# Side-chain swaps in a nanobody designed against a UPF0033 domain-containing protein

The target was a UPF0033 domain-containing protein from Spirochaetaceae.

Target sequence: MSKTDIQSNKTLELRDEVCPFTLAKSQQGLQELENGQILEVHLGNSESAANVPRSLDLEGHKVLSVDKLGRGHWKVLIEKAE

Starting nanobody, numbered sequentially along the chain: EVQLVESGGGLVEAGGSLRLSCVASGLTISEYTMAWFRQVPGQEREFVSHILSRGGSTYYADSVKGRFTISRDNAKNAMYLQMNELKPDDTAVYYCAADDEDDDYDIFDYLYNFWGQGTQVTVSS

Folding the sequences together gives this model.
Amino acid sequence: MSKTDIQSNKTLELRDEVCPFTLAKSQQGLQELENGQILEVHLGNSESAANVPRSLDLEGHKVLSVDKLGRGHWKVLIEKAE
Amino acid sequence: EVQLVESGGGLVEAGGSLRLSCVASGLTISEYTMAWFRQVPGQEREFVSHILSRGGSTYYADSVKGRFTISRDNAKNAMYLQMNELKPDDTAVYYCAADDEDDDYDIFDYLYNFWGQGTQVTVSS
């Protein structure tokens, strides 16, 4: 299955947010999901794009992709685990 | 169309030196954070070094600090990696990469959106 064909269960628009707020909101979004469901997060700065996927991976979630869609725009897909 | 073309790889004995080059077309390297990554087959890509677009600040992975030097020549639109005191553990395919964001978080390969094809460096014991 290609990364571009994955449908998310929940989408967060966080391009105007900064760390640690982007991480906190992503964590909250994942808590609202069942295991195996997918969170899509849109981030607007490199600090968040680096830290959000890494922190969620360390917490046991599965980072499916991090894609830069343009200047100042990253899309992260995370599968809820546990 | 953006192209990044690496060259300068080869076989070298441990303790030796190599200089890698990355020539860019379709972008102006002074406007980008430029980086070197390396990859051993079956392993994830490893950050080696980057040079930021503004100010030219450089950063190095701990494994290469003091041995490798990143630089660029804006007139030739080229970036270089001088590799000294080479070790067998430095054996890898080395990739040139570019990112249009200018910050210190560009040590993660998934943040870079332009990539070269790579050049093989082999260090014999």
């Amino acid at each position: 299955m290609s990364k571009t064909d994955i449908q998310s269960n929940k989408t967060l628009e966080l391009r105007d947010e900064v760390c640690p707020f982007t991480l906190a909101k992503s964590q909250q979004g994942l808590q609202e999901l069942e295991n195996g469901q997918i969170l899509e997060v849109h981030l607007g700065n490199s600090e968040s794009a680096a830290n959000v996927p890494r922190s969620l991976d360390l917490e046991g979630h599965k980072v499916l992709s991090v894609d830069k869609l343009g200047r100042g725009h990253w899309k992260v897909l995370i599968e809820k685990a546990e | 169309e953006v192209q990044l073309v690496e060259s300068g790889g080869g076989l070298v004995e441990a303790g030796g030196s190599l200089r890698l080059s990355c020539v860019a077309s379709g972008l102006t390297i002074s406007e980008y954070t430029m980086a070197w990554f390396r990859q051993v087959p079956g392993q994830e890509r490893e950050f080696v070094s980057h040079i930021l677009s503004r100010g030219g600040s450089t950063y190095y992975a701990d494994s290469v600090k003091g041995r490798f030097t990143i630089s660029r020549d804006n007139a030739k639109n080229a970036m270089y990696l001088q590799m000294n005191e080479l070790k067998p553990d430095d054996t890898a395919v080395y990739y040139c990469a570019a990112d249009d964001e200018d910050d210190d978080y560009d040590i993660f390969d998934y943040l870079y959106n332009f990539w070269g094809q790579g050049t093989q460096v082999t260090v014999s014991s």

All structures and binding outcomes described here were predicted by computation, and none was measured in an assay.

1. The first candidate carried Asp99Ser, Glu101Asp and Tyr105Asp in the nanobody's third complementarity-determining region (CDR3). The starting design, which served as the incumbent, had no reliable pose, so the old residues had no assignable contacts. The candidate underperformed in silico. Its own placement was also uncertain, leaving no structural explanation.

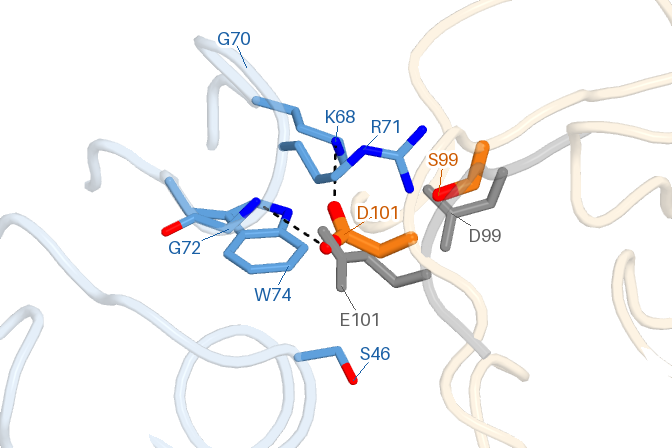
Glu101Asp and Asp99Ser near target Lys68, Arg71 and Trp74, with old side chains in gray, new ones in orange and target residues in blue. The close-ups each come from a single predicted structure, whose polar contacts are dashed; the discussion ignores those that don't recur across predictions.

2. Tyr105Pro was tried alone, replacing an aromatic CDR3 residue with no established partner. It ranked lower than the incumbent and gave no dependable pose. Proline removes the aromatic ring and restricts the backbone, and either change might have mattered.

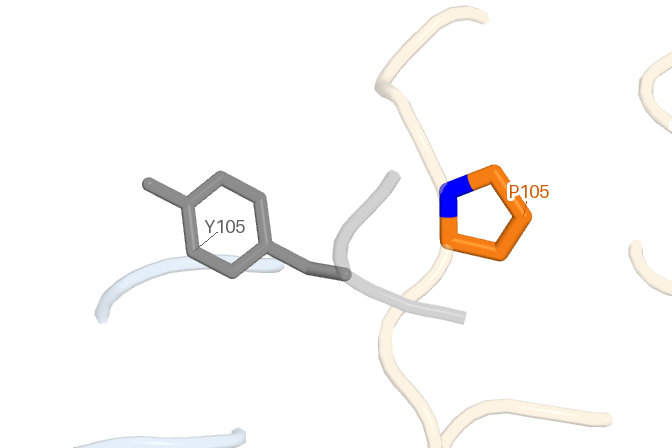
Tyr105Pro, with the old binder laid onto the new pose and no target residue close enough to draw.

3. Asp100Tyr, Glu101Gln and Tyr105Leu removed two acids and exchanged a ring for a branched side chain, all at positions with unknown contacts. By the model, this candidate was less likely to bind. No interface was resolved, and no single swap could be blamed.

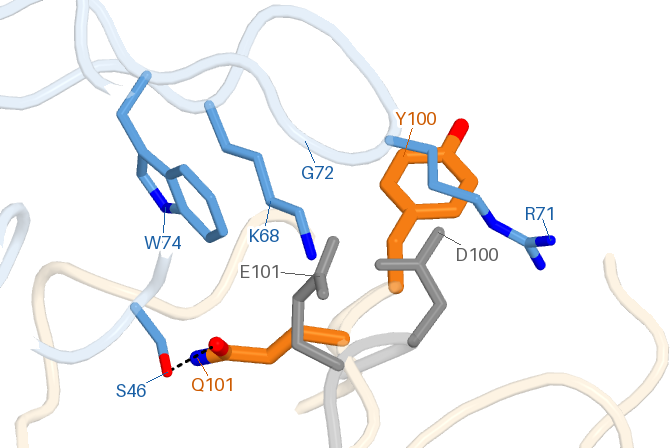
Glu101Gln and Asp100Tyr with target Ser46, Lys68, Arg71, Gly72 and Trp74.

4. Asp100Ala and Glu101His replaced the same acids, while Tyr110Phe removed a hydroxyl farther along CDR3. None of the old residues had a defined partner. The modelled interaction got weaker, and the pose remained too uncertain to show why.

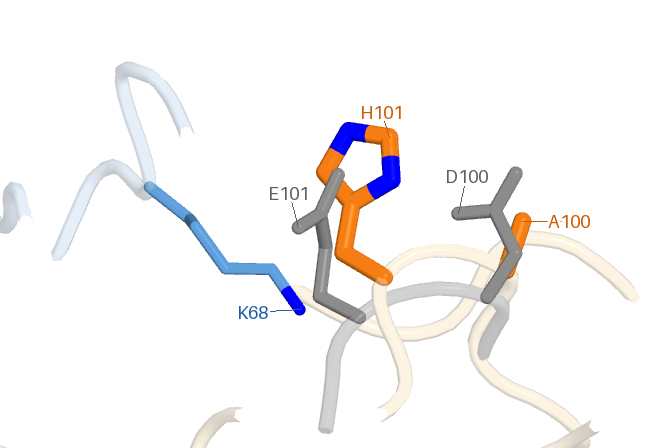
Glu101His and Asp100Ala near target Lys68, with the old binder laid onto the new pose.

5. Asn113Ile put a hydrophobic side chain in place of a small amide near the end of CDR3, where contacts were undetermined. The candidate ranked about level with the incumbent, which was retained. Isoleucine alone did not settle the nanobody on the target.

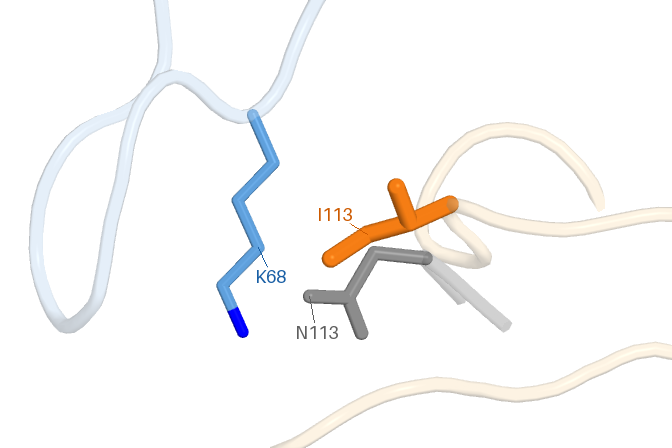
Asn113Ile beside target Lys68.

6. Asp99Ser, Asp100Asn and Asp103Asn neutralized three CDR3 aspartates with no known partners. The combination ranked lower. The loss of negative charge may have contributed, but without a credible pose this could not be traced to any contact.

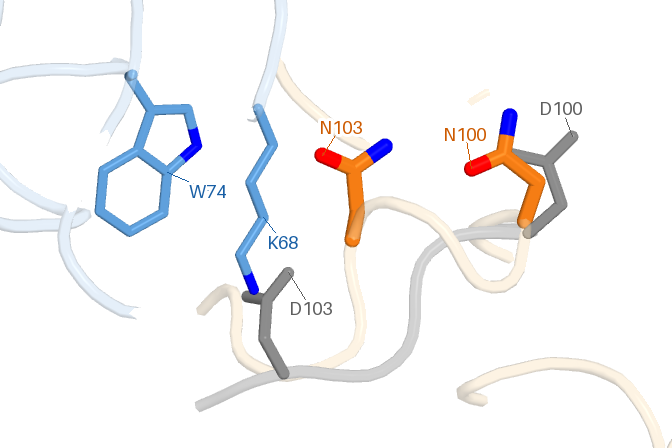
Asp100Asn and Asp103Asn near target Lys68 and Trp74, with the old binder laid onto the new pose.

7. Leu111Ser exchanged a hydrophobic CDR3 residue, not yet placed against the target, for a small polar one. Binding became less likely, by the model. The position may benefit from bulk, although the unresolved complex offered no direct support for that idea.

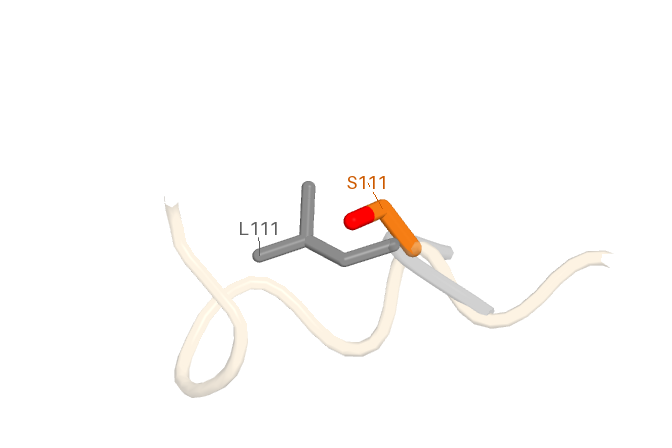
Leu111Ser, with the old binder laid onto the new pose and no target residue within drawing range.

8. Asp100Asn, Glu101Asp and Asp106Ala removed two charges from CDR3 and shortened a third acid. The original contacts were again unknown. This candidate underperformed the incumbent in silico, and it too lacked a trustworthy pose from which to infer a cause.

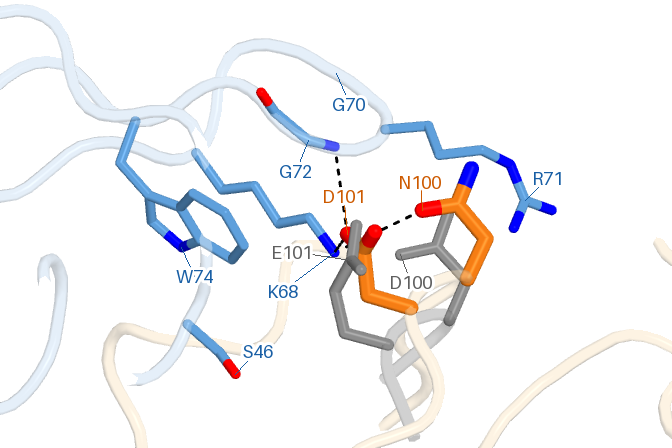
Glu101Asp and Asp100Asn with target Ser46, Lys68, Gly70, Arg71, Gly72 and Trp74.

9. Tyr105Asp, previously part of candidate 1, was tested alone, with the tyrosine's partners still undefined. It ranked lower and produced no reliable placement. As with proline, the loss of the ring was a possible reason.

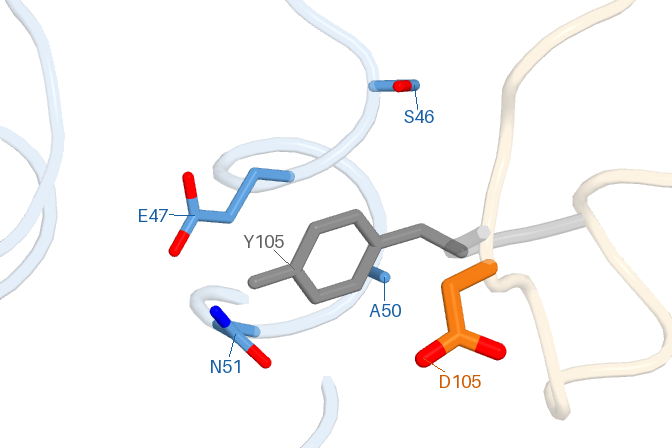
Tyr105Asp with target Ser46, Glu47, Ala50 and Asn51.

10. Tyr110Trp, Leu111Trp and Asn113Ile enlarged the hydrophobic surface of CDR3 at positions with no assignable contacts. The candidate outperformed the starting design in silico by a large margin and became the incumbent. A defined pose emerged, in which Trp110 lay against target Ala49 and Ala50 in a helix and Val66 and Trp74 in strands, with a backbone hydrogen bond to that tryptophan. Trp111 made a backbone hydrogen bond to target Lys68, and Ile113 rested on target Lys68, Leu69 and Gly70. Burial of nonpolar surface probably anchored the loop. Since Asn113Ile alone had made little difference, at least one tryptophan seemed necessary, but their contributions were not separated.

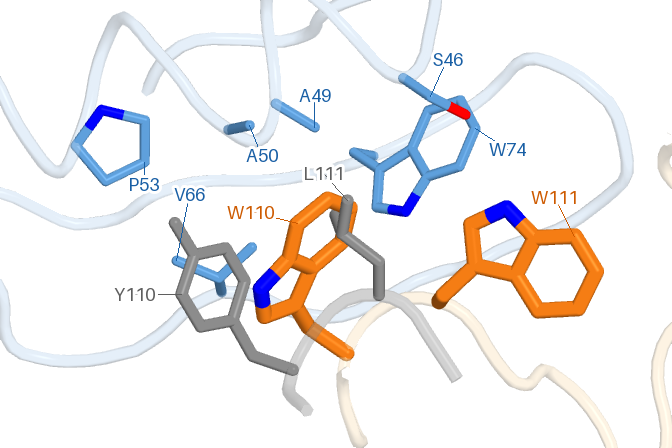
Tyr110Trp and Leu111Trp with target Ser46, Ala49, Ala50, Pro53, Val66 and Trp74.

11. Asp100Arg reversed the charge of a CDR3 residue that formed a salt bridge with Arg71 in a target loop. The modelled interaction got weaker. The new arginine sat close to the like charge of target Arg71, and the binder's Glu101 lost both its salt bridge to target Lys68 and its hydrogen bond to the backbone of target Gly72. Repulsion probably disturbed this part of the loop.

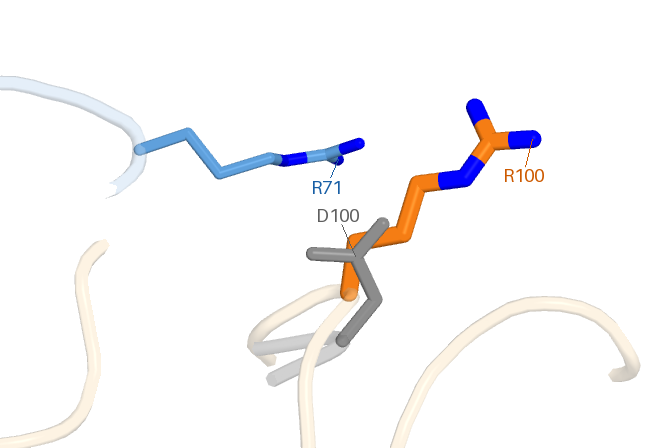
Asp100Arg beside target Arg71.

12. Asp99Asn, Glu101Asp and Tyr105Asp altered three contacting residues. Asp99 and Glu101 each formed a salt bridge with target Lys68, and Glu101 also lay against target Arg71 and hydrogen-bonded to the Gly72 backbone. Tyr105 covered Ser46, Glu47 and Ala50 on the target helix. The candidate ranked far lower, and the defined pose was lost. Disturbing both the charged and the helical contacts may have been responsible, but the swaps could not be judged separately here.

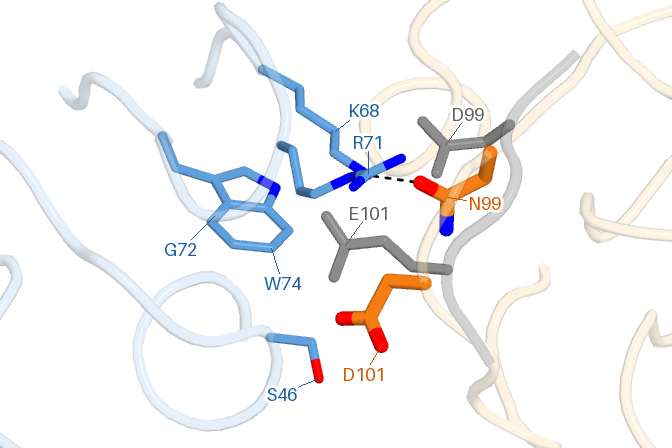
Glu101Asp and Asp99Asn with target Ser46, Lys68, Arg71, Gly72 and Trp74.

13. Glu101Asp alone kept the negative charge but shortened the side chain that reached target Lys68, Arg71 and Gly72. By the model, the candidate was much less likely to bind. No reliable pose survived, so this swap sufficed to cause the kind of loss seen in candidate 12. Aspartate, one methylene shorter, probably could not reach the lysine and the loop backbone together.

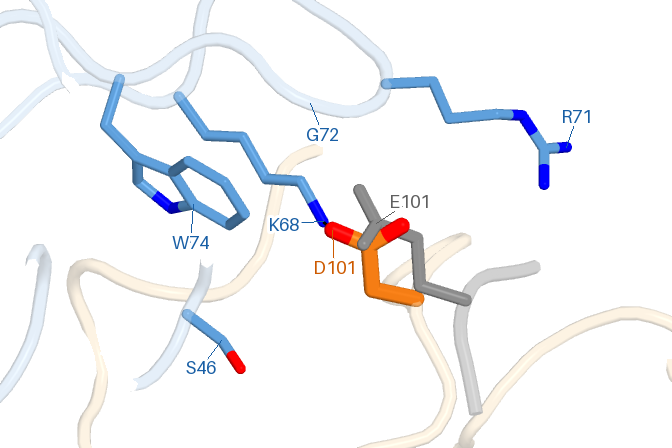
Glu101Asp with target Ser46, Lys68, Arg71, Gly72 and Trp74.

14. Tyr105Thr kept a hydroxyl but removed the ring that lay on target Ser46, Glu47 and Ala50. The modelled interaction became much weaker, and the nanobody could no longer be placed with confidence. Threonine was probably too small to cover the helix, consistent with the lower ranking of every other candidate that lacked a ring here.

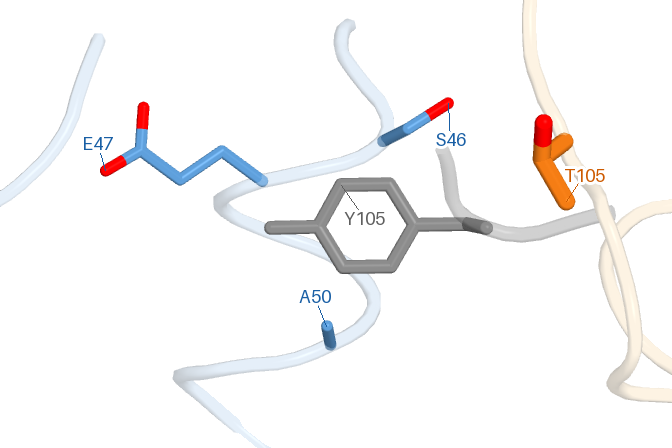
Tyr105Thr laid onto the earlier design's pose, with target Ser46, Glu47 and Ala50.

15. Tyr105Phe removed the hydroxyl from the ring on the target helix, and Trp111Tyr shrank the residue whose backbone bonded to target Lys68. The pair underperformed in silico. Phe105 kept the tyrosine's packing partners, whereas Tyr111 only grazed target Lys68 and Trp74 and no longer made the hydrogen bond. This pointed toward position 111, although a cost from the missing hydroxyl could not be excluded.

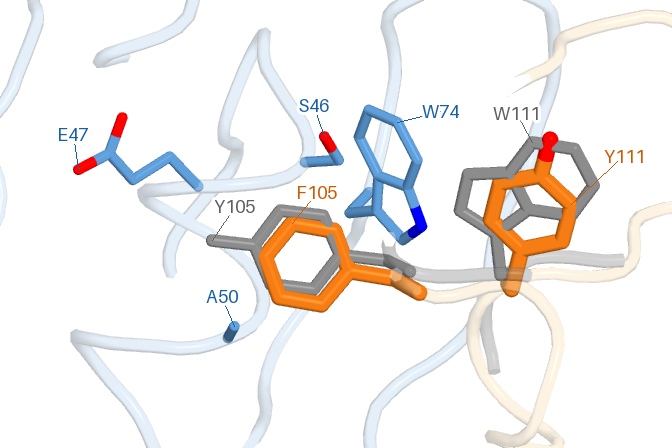
Tyr105Phe and Trp111Tyr with target Ser46, Glu47, Ala50 and Trp74.

16. Leu52Arg changed a CDR2 residue with no persistent target contact, and Asp99Ser removed a CDR3 salt bridge to target Lys68. The candidate ranked far higher and replaced the incumbent. Arg52 made no lasting contact either, and Ser99 merely brushed the lysine. The binder's Asp100, however, moved its salt bridge from target Arg71 to Lys68, while gaining packing and a backbone hydrogen bond with Arg71. Less crowding of acids around the lysine may have allowed a better fit, or Arg52 may have acted indirectly. Neither swap was tested alone.

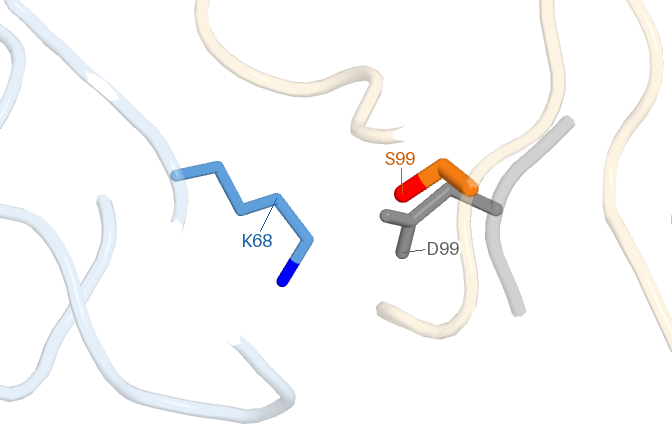
Asp99Ser beside target Lys68.

17. Glu101Asn substituted a shorter, neutral amide for the acid that now packed against target Lys68, Arg71 and Trp74, paired with the lysine's charge and bonded to the Gly72 backbone. This candidate fell far below the incumbent in the ranking. Its pose was indeterminate, plausibly because asparagine supplied neither the charge nor the reach of glutamate.

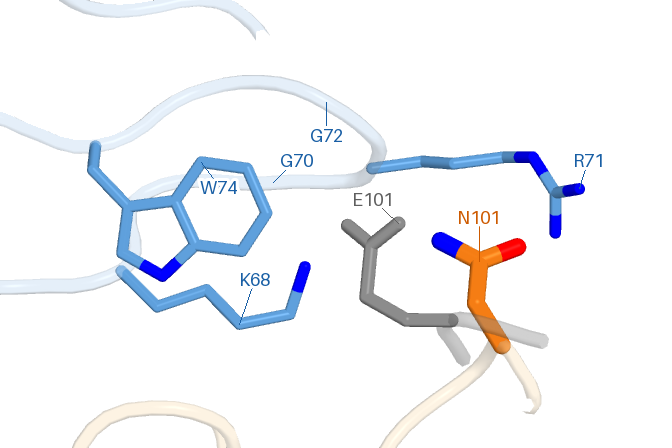
Glu101Asn laid onto the earlier design's pose, with target Lys68, Gly70, Arg71, Gly72 and Trp74.

18. Glu101Arg placed a long, positive side chain at the same position, where glutamate engaged target Lys68 and the neighboring loop. Binding was far less likely, by the model, and no dependable pose remained. Arginine would probably be repelled by target Lys68 and Arg71. Together with the aspartate and asparagine results, this suggested that both length and negative charge were needed.

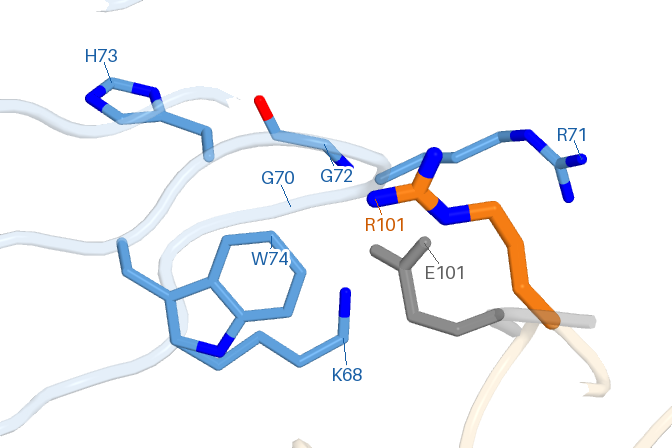
Glu101Arg laid onto the earlier design's pose, with target Lys68, Gly70, Arg71, Gly72, His73 and Trp74.

19. Asp106Ser neutralized a CDR3 residue that had no steady partner on the target. The candidate outperformed the incumbent in silico and was carried forward. Ser106 also stayed out of regular contact, so the interface did not explain the gain. Relief of repulsion within the acidic loop was one possibility.

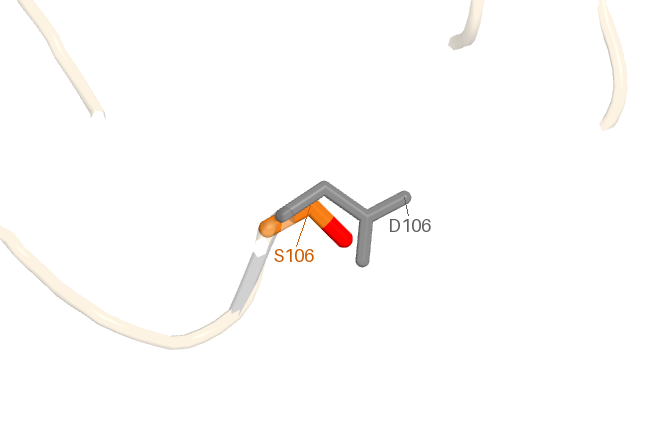
Asp106Ser, with no target residue close enough to draw.

Candidate 19 was the best design overall, ranking far above the start and having a confidently predicted interface. It carried Leu52Arg, Asp99Ser, Asp106Ser, Tyr110Trp, Leu111Trp and Asn113Ile.

Final sequence: EVQLVESGGGLVEAGGSLRLSCVASGLTISEYTMAWFRQVPGQEREFVSHIRSRGGSTYYADSVKGRFTISRDNAKNAMYLQMNELKPDDTAVYYCAASDEDDDYSIFDWWYIFWGQGTQVTVSS

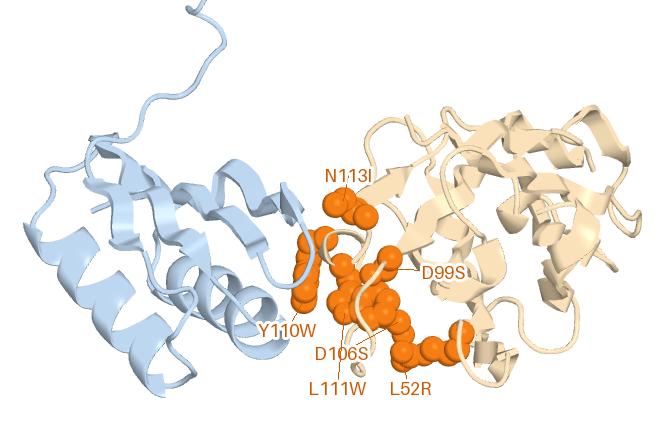
The whole final complex, with the target in pale blue, the binder in pale orange and the side chains that differ from the start as orange spheres.

The predictions favored a binder whose CDR3 combined broad hydrophobic packing with precisely placed acids. In the final model, Trp110 covered target Ser46, Ala49, Ala50, Val66 and Trp74 and kept its backbone hydrogen bond to Trp74. Tyr105 laid an aromatic ring along target Ser46, Glu47 and Ala50, and Ile113 supplied nonpolar contact with target Lys68 and Gly70. Trp111 and Asp103 each hydrogen-bonded to target Ser46.

Against the target's basic patch, the predictions favored aspartate at binder position 100, pairing with Lys68 and lying against Arg71. They favored glutamate specifically at 101, long enough to join target Lys68 to the Gly72 backbone while packing on Trp74. Acids were not useful everywhere, since the best design had serine at 99 and 106. The changes to avoid, by the model, were a positive charge at 100 or 101, a shorter side chain at 101, loss of the ring at 105 and, less certainly, a residue smaller than tryptophan at 111.